Interviewer: What surface does this 68-residue minibinder cover on its target, a Knr4/Smi1-like domain-containing protein from Gammaproteobacteria?

The target sequence is: MSKDISELCAKIKWKPIDTDYGATKESYLSSNEELIAIERFLQAKLPDDYLWFMKNVGRRLIDDRRINIKLNGVSLSFLDWFRDAIDVLTFTQMASEKEDKMQTSFNLVVISSSISHDEVLLDVSAGHYGNIWFKHHNPKWRQKFSENPEGLVLIANSFTDLFSKIVNNHSPGEIDFNFDDDDEII

The starting binder is: SLNREEIDQKIKEAVERVVQVKKNTGDMSLVYAKLMEEFYSILGDAADEDAEYVIEKLNGILRVELRK

Backbone model:
Amino acid sequence: MSKDISELCAKIKWKPIDTDYGATKESYLSSNEELIAIERFLQAKLPDDYLWFMKNVGRRLIDDRRINIKLNGVSLSFLDWFRDAIDVLTFTQMASEKEDKMQTSFNLVVISSSISHDEVLLDVSAGHYGNIWFKHHNPKWRQKFSENPEGLVLIANSFTDLFSKIVNNHSPGEIDFNFDDDDEII
Amino acid sequence: SLNREEIDQKIKEAVERVVQVKKNTGDMSLVYAKLMEEFYSILGDAADEDAEYVIEKLNGILRVELRK
């Protein structure tokens, strides 16, 4: 499992780490203590492939931001940073404080987003364990294309499957935006 | 609003306080709550055009210091 994700990540062109602050590659890796804190908050175990990624690849950006990855009818483009544990814990605690407790049908952590603020989410609920969901930023898109009340579209069955699809379905060139648009004034 | 030198000093002080919470408590939930408090404080005092600078520099310095 972890070797499969390792081989896939080796095929990705990652943007070089910025060292301006004295940072090294280790500065962007998540520790076991940090990952346990995520699991404690979620009251669930994180999948082994995601744990491997967090400990060995960390907070990184894919170097070709013009890629258009088509996954189960969803166009995933302009991915932002894959989050490390500091990002995950900070934003998860923020979301919890602004809303009531998470819905019981899903147990989600945002693992990346797009420049347009679409979200890529890992599910650790018992019923959907390991699923990778996409949540479009526009409620009208979610209403039209999602088959569940949370606005989620399934794009992969595991973290490893997500990266397999990224590697195998990379289509550099023109951006094929998901349908988006009855904004009132823009 | 704060100039860049004032921002740099506030980031340094904020990171020191966050690291001290880790040392005093060992509780990463408290560390992350303190981090958000410090982000909001600096961003509230900074000009809008300096927000990216604050975010990038604080995130970088914090990771170096917390993960030593």

Designer: Its second and third helices cover a mostly helical surface and neighboring loops, where hydrophobic side chains lie among acidic ones. Every structure and binding outcome here is a computed prediction, with nothing measured.

Interviewer: Taking the starting binder as the baseline, what does R63H+R67K do?

Designer: Predicted affinity decreases sharply. On binder helix 3, Arg63 forms salt bridges with target Asp84 and Asp87, and Arg67 with target Glu34 and Asp84. The new design cannot be placed reliably. Lysine keeps its charge while histidine is mostly neutral, so lost charge at 63 is a plausible cause, though the substitutions are not separated.

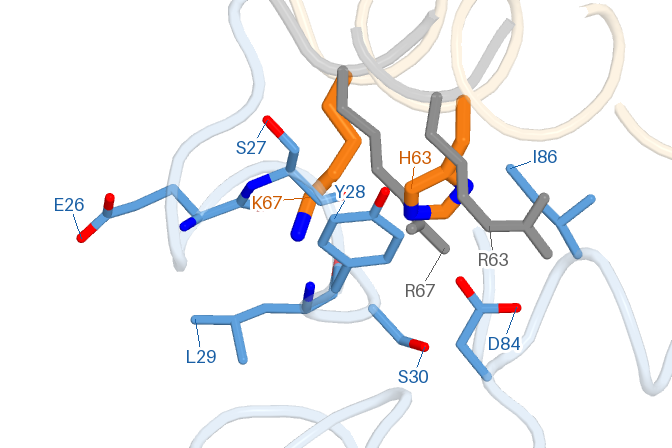
R63H+R67K overlaid on the baseline pose near target Asp84 and Ile86, with old side chains gray, new ones orange and target residues blue. Dashes in these pictures mark polar contacts in a single prediction; the text goes by what most predictions agree on, which may be fewer bonds.

Interviewer: What about L35T+R63N?

Designer: The predicted effect is strongly negative. Leu35, on binder helix 2, only grazes target Ile86 and Thr90, whereas Arg63 lies against target Tyr28 and Ile86 besides pairing with the aspartates. No dependable complex emerges. Short, neutral asparagine cannot form those salt bridges, and threonine may also weaken the helix.

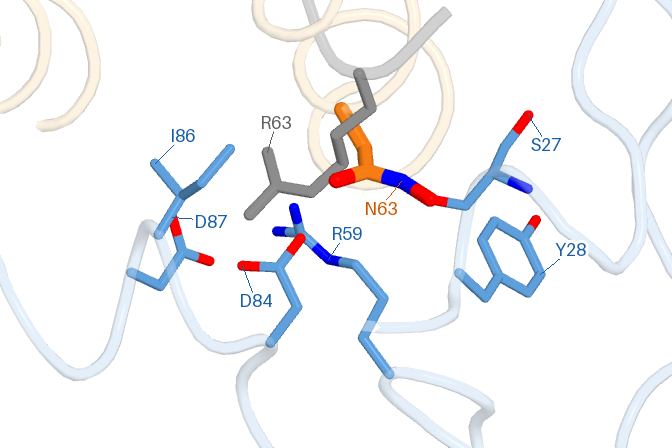
R63N beside target Tyr28, Asp84 and Asp87.

Interviewer: How does A33V fare?

Designer: Predicted affinity decreases. Ala33 on binder helix 2 just brushes target Gln93, and with valine the binder's placement is uncertain. That faint contact explains little, although the site may have limited room for a larger side chain.

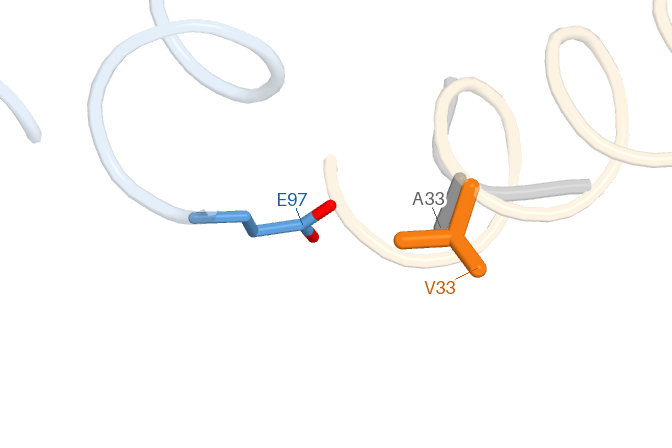
A33V overlaid near target Glu97.

Interviewer: And I61V+R63Y?

Designer: This pair has a negative predicted effect. Binder Ile61 rests against target Tyr21 in the baseline, and the new contacts are unresolved. Valine could thin that packing, while tyrosine offers bulk without the charge that suits the target's aspartates.

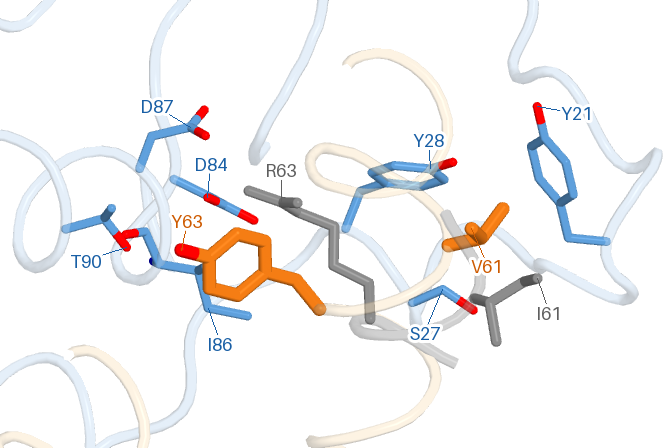
I61V+R63Y overlaid near target Tyr21, Asp84 and Asp87.

Interviewer: What happens with R67D?

Designer: It decreases predicted affinity. Besides its salt bridges, binder Arg67 donates hydrogen bonds to the backbone of target Ser27 and Leu29. There is no trustworthy model of the new complex, but aspartate cannot donate those bonds and would probably repel target Glu34 and Asp84.

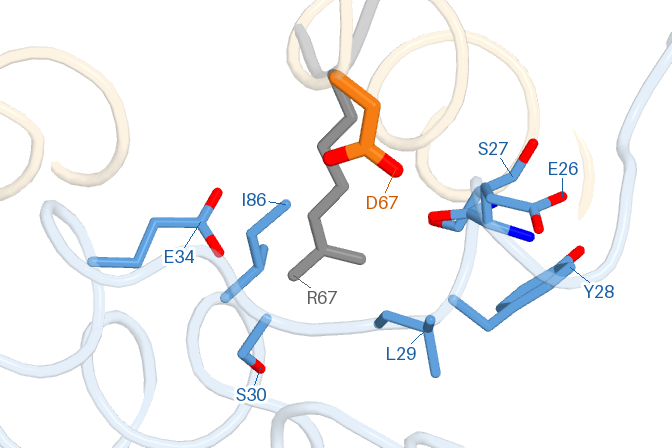
R67D overlaid near target Ser27, Leu29 and Glu34.

Interviewer: What does A33L+E56L give?

Designer: A large decrease in predicted affinity. Binder Ala33 and Glu56 barely reach target Gln93 and Tyr21, respectively, and the leucine design finds no clear binding orientation. Crowding at 33 would fit the valine result too, but the original contacts do not explain such a loss.

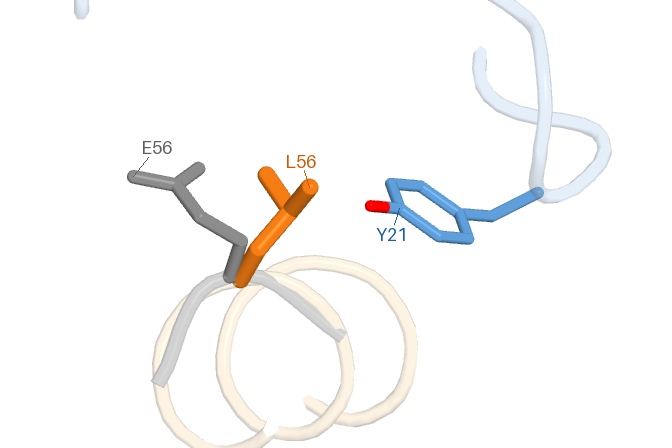
E56L overlaid beside target Tyr21.

Interviewer: How about L62V+R63E?

Designer: Predicted affinity decreases steeply. Binder Leu62 has no lasting contact with the target, while glutamate at 63 would put a negative charge beside target Asp84 and Asp87. Repulsion is a reasonable inference, though the new arrangement is uncertain and valine may contribute.

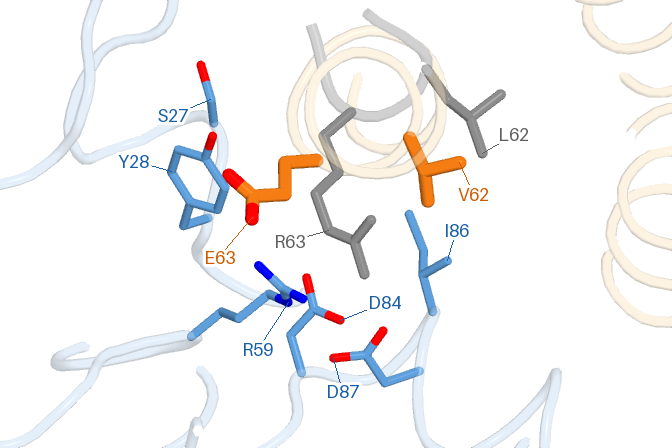
L62V+R63E overlaid near target Arg59, Asp84 and Asp87.

Interviewer: And the single substitution S29H?

Designer: Its predicted effect is strongly negative. Ser29, early in binder helix 2, lightly touches target Gln93. An imidazole ring may not fit where a small hydroxyl does, but without a reliable structure that remains a guess.

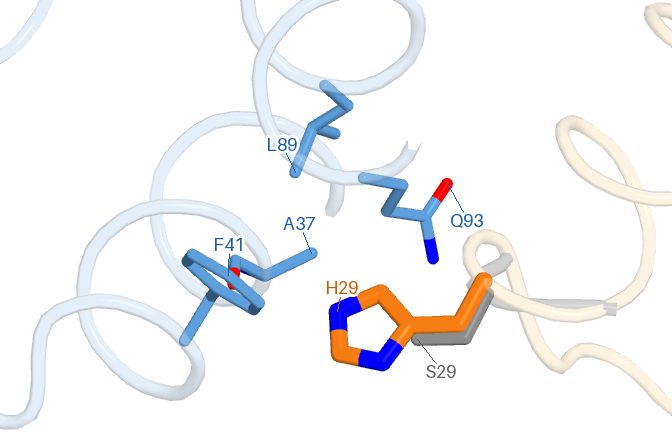
S29H overlaid near target Ala37, Phe41 and Gln93.

Interviewer: What comes of L62F+L66E?

Designer: Predicted affinity decreases greatly. Both sit on binder helix 3, where Leu62 has no regular target partner and Leu66 skims target Ile86. The design has no settled placement. Glutamate may be unwelcome near an acidic surface, or phenylalanine may disturb the binder's own packing.

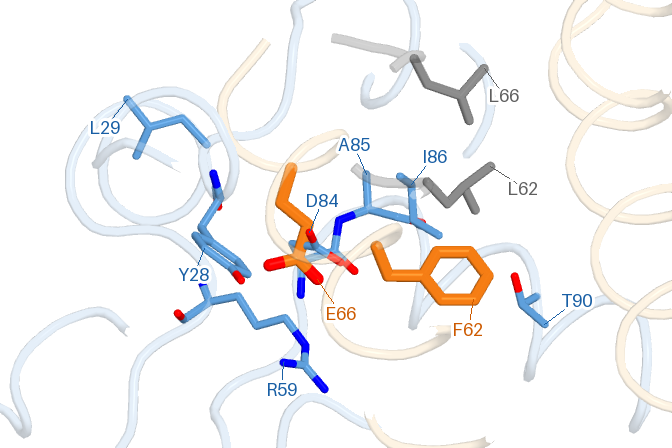
L62F+L66E overlaid near target Asp84 and Ile86.

Interviewer: What does K57F+G60I do?

Designer: Predicted affinity stays about the same. Binder Phe57 lies against target Tyr21 as lysine does, and Ile60 meets that ring more fully than glycine. Elsewhere, binder Met28 gains contact with target Glu33 and Glu34, and binder Leu62 with target Ile86. The added contact brings no clear benefit, so the starting binder remains the baseline.

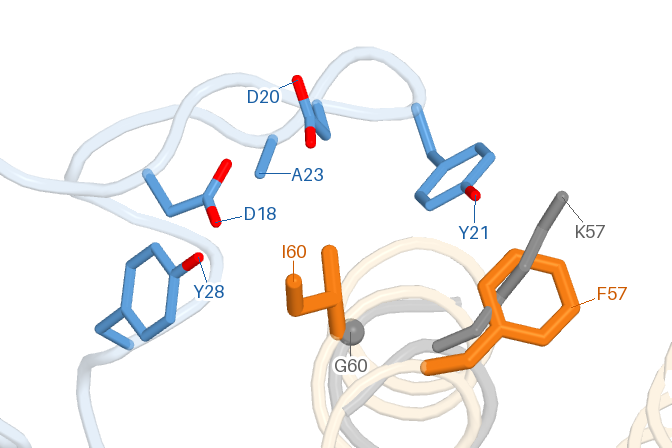
K57F+G60I around target Tyr21 and Tyr28.

Interviewer: What about A51E?

Designer: Predicted affinity increases, making this design the baseline. Neither alanine nor glutamate at this site on binder helix 3 consistently touches the target, so contacts do not explain the gain.

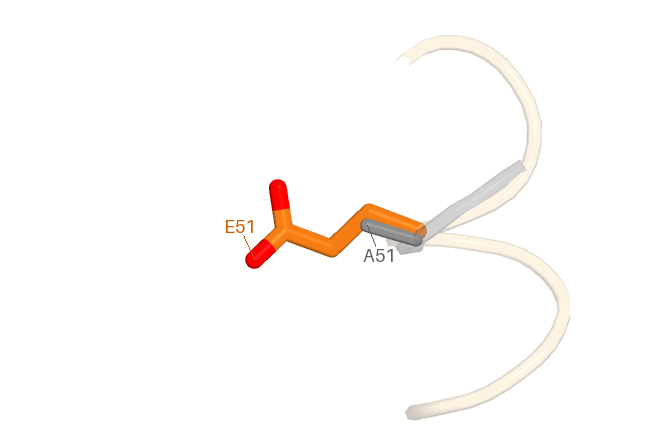
A51E, with the old binder overlaid on the new pose and no target residue close enough to draw.

Interviewer: On that background, how does Y53L+R63M fare?

Designer: The predicted effect is large and negative. Binder Tyr53 only grazes target Tyr21, while Arg63 still bridges target Asp84 and Asp87. The new contacts cannot be assigned. Methionine is long but uncharged, so the loss again fits a need for charge at 63, without clearing Y53L.

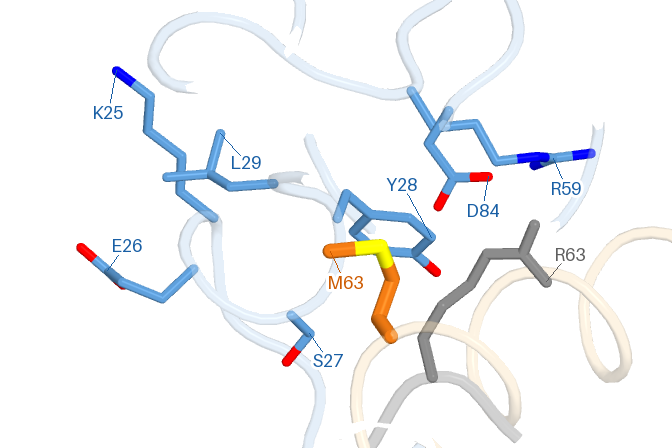
R63M overlaid near target Tyr28, Arg59 and Asp84.

Interviewer: And Y32F+R67K?

Designer: Predicted affinity increases greatly, and both substitutions join A51E in the baseline. Tyr32, on binder helix 2, contacts target Ile86, Leu89 and Thr90. With phenylalanine the binder sits differently, and the ring keeps target Ile86 and Leu89 while reaching Glu34, Ala37 and Ile38. Dropping the hydroxyl may suit this largely hydrophobic patch.

Binder Lys67 keeps the bonds to target Ser27, Leu29 and Glu34, but gives up Asp84 and Ile86 and lies along Glu26 and Ser27. Neither substitution can take sole credit, though lysine's acceptability here points toward histidine as the problem in R63H+R67K.

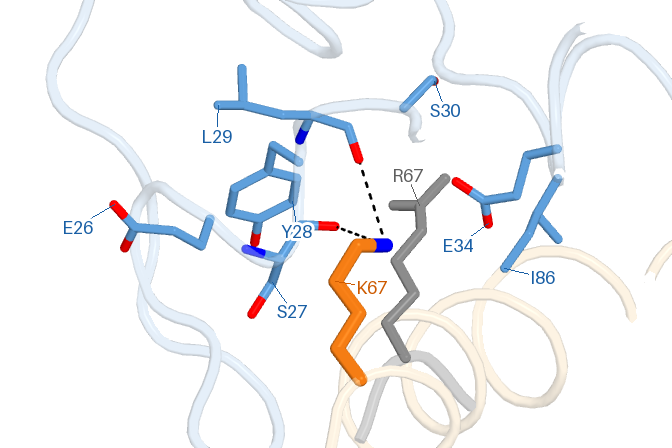
R67K beside target Ser27, Leu29 and Glu34.

Interviewer: What happens with N59R+V64T?

Designer: The predicted effect is negative. On binder helix 3, Asn59 hydrogen-bonds to target Asp87 and Thr90, and Val64 covers target Tyr21, Gly22 and Ala23. Binder Arg59 instead forms a salt bridge with target Asp87, and binder Thr64 bonds to the backbone of target Tyr21. These new polar contacts may not repay the lost hydrogen bonds and nonpolar packing.

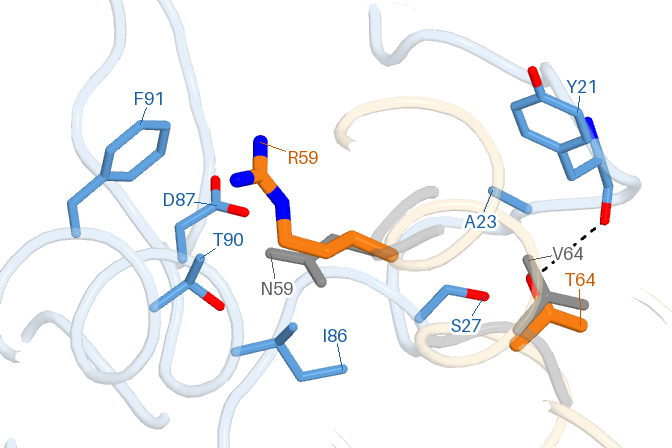
N59R+V64T with target Tyr21, Ala23, Asp87 and Thr90.

Interviewer: How does E51K+E52W compare?

Designer: Predicted affinity is essentially unchanged, so the baseline stands. Binder Glu51 touches target Met94 in the current baseline, and lysine loses that contact. Binder Glu52 barely reaches target His117, whereas tryptophan rests against both His117 and Phe91. The changes may offset each other, or both may matter little.

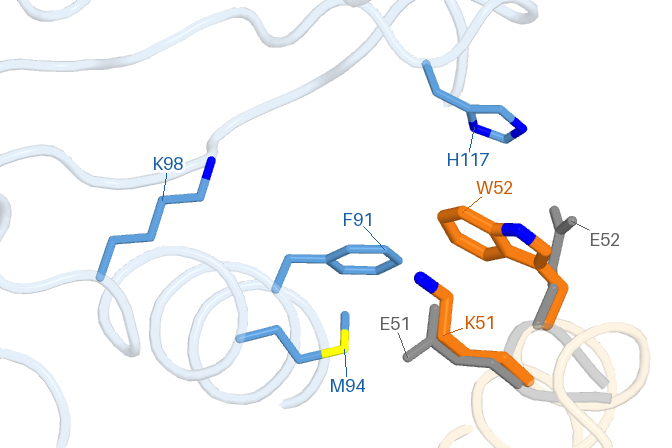
E51K+E52W near target Phe91, Met94 and His117.

Interviewer: What about E52S+K57Y?

Designer: There is a sharp decrease in predicted affinity. Binder Glu52 sits at the edge of target His117, binder Lys57 lies on target Tyr21, and the new design yields no convincing complex. Both positions accept other substitutions in earlier designs, including an aromatic ring at 57, so the contacts leave this unexplained.

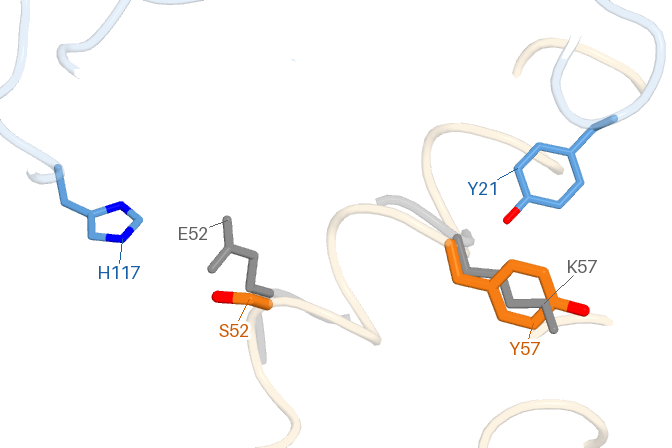
E52S+K57Y overlaid near target Tyr21 and His117.

Interviewer: And A47D+G60A?

Designer: The predicted effect is neutral, and neither is kept. Binder position 47 lies in a loop, without steady target contact as either residue. Binder Ala60 meets target Tyr21 more fully than glycine does, but as with isoleucine, no clear gain accompanies that packing.

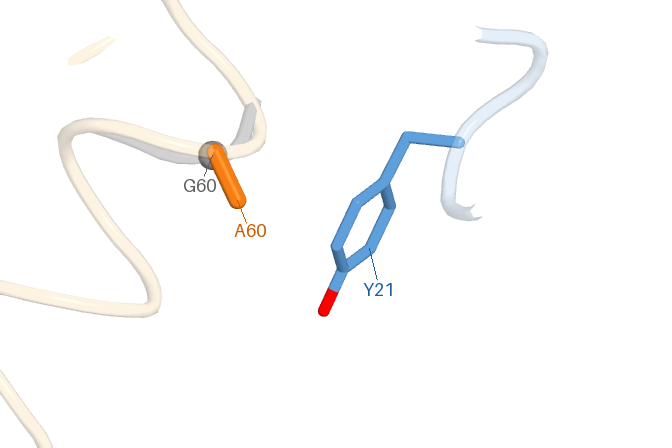
G60A beside target Tyr21.

Interviewer: What does N24E+F39L do?

Designer: It has a positive predicted effect, and both substitutions are kept. Position 24, on binder helix 1, has no steady target contact before or after. On helix 2, Phe39 presses against target Thr90 and Met94, which leucine only brushes, while binder Tyr40 gains contact with target Met94. The smaller residue may let its neighbor settle in, though an indirect contribution from N24E is possible.

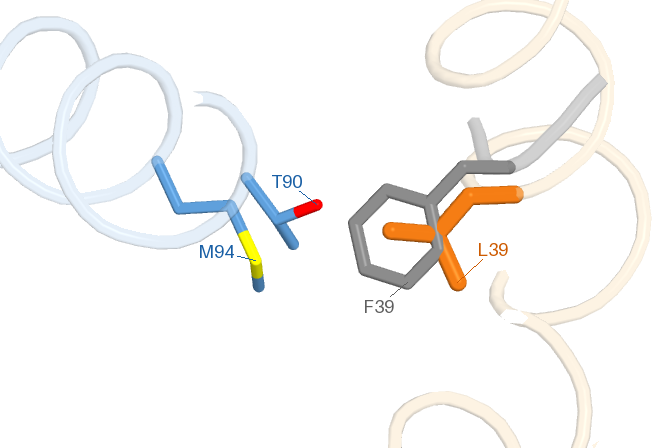
F39L beside target Thr90 and Met94.

Interviewer: Which design ranks best overall?

Designer: The one carrying N24E+Y32F+F39L+A51E+R67K, whose predicted affinity is far above the starting binder's.

Its sequence is: SLNREEIDQKIKEAVERVVQVKKETGDMSLVFAKLMEELYSILGDAADEDEEYVIEKLNGILRVELKK

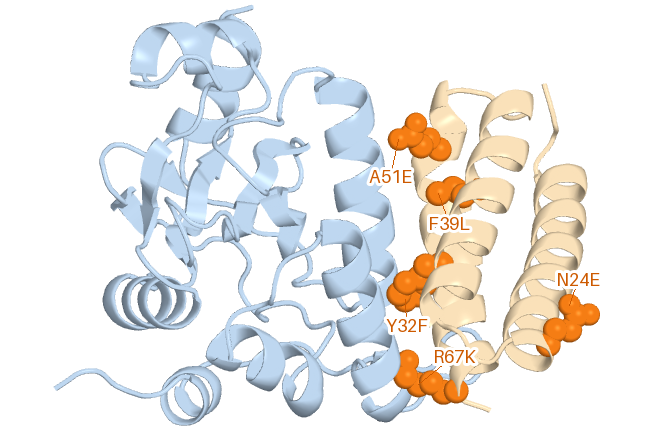
The whole final complex, with the target pale blue, the binder pale orange and the side chains of N24E+Y32F+F39L+A51E+R67K as orange spheres.

Interviewer: So what does this target want from a binder?

Designer: The predictions favor positive charges on helix 3 facing the target's acids: arginine at 63 for Asp84 and Asp87, and lysine or arginine at 67 for Glu34 and the nearby backbone. The best design also keeps Asn59 for hydrogen bonding, with Lys57, Ile61 and Val64 around target Tyr21.

On helix 2, they favor hydrophobic side chains, with Phe32 between target Ala37, Ile86 and Leu89, Met36 against target Thr90, and Tyr40 against target Met94. Binder Glu51 helps for unclear reasons, while Phe32 with Lys67, and Glu24 with Leu39, are supported only as pairs.

They disfavor an acid at binder position 67, larger residues at 29 and 33, and every design replacing Arg63, although none replaces it alone. Extra packing at 52 or 60 comes with no predicted gain, so added contact alone is a poor guide on this surface.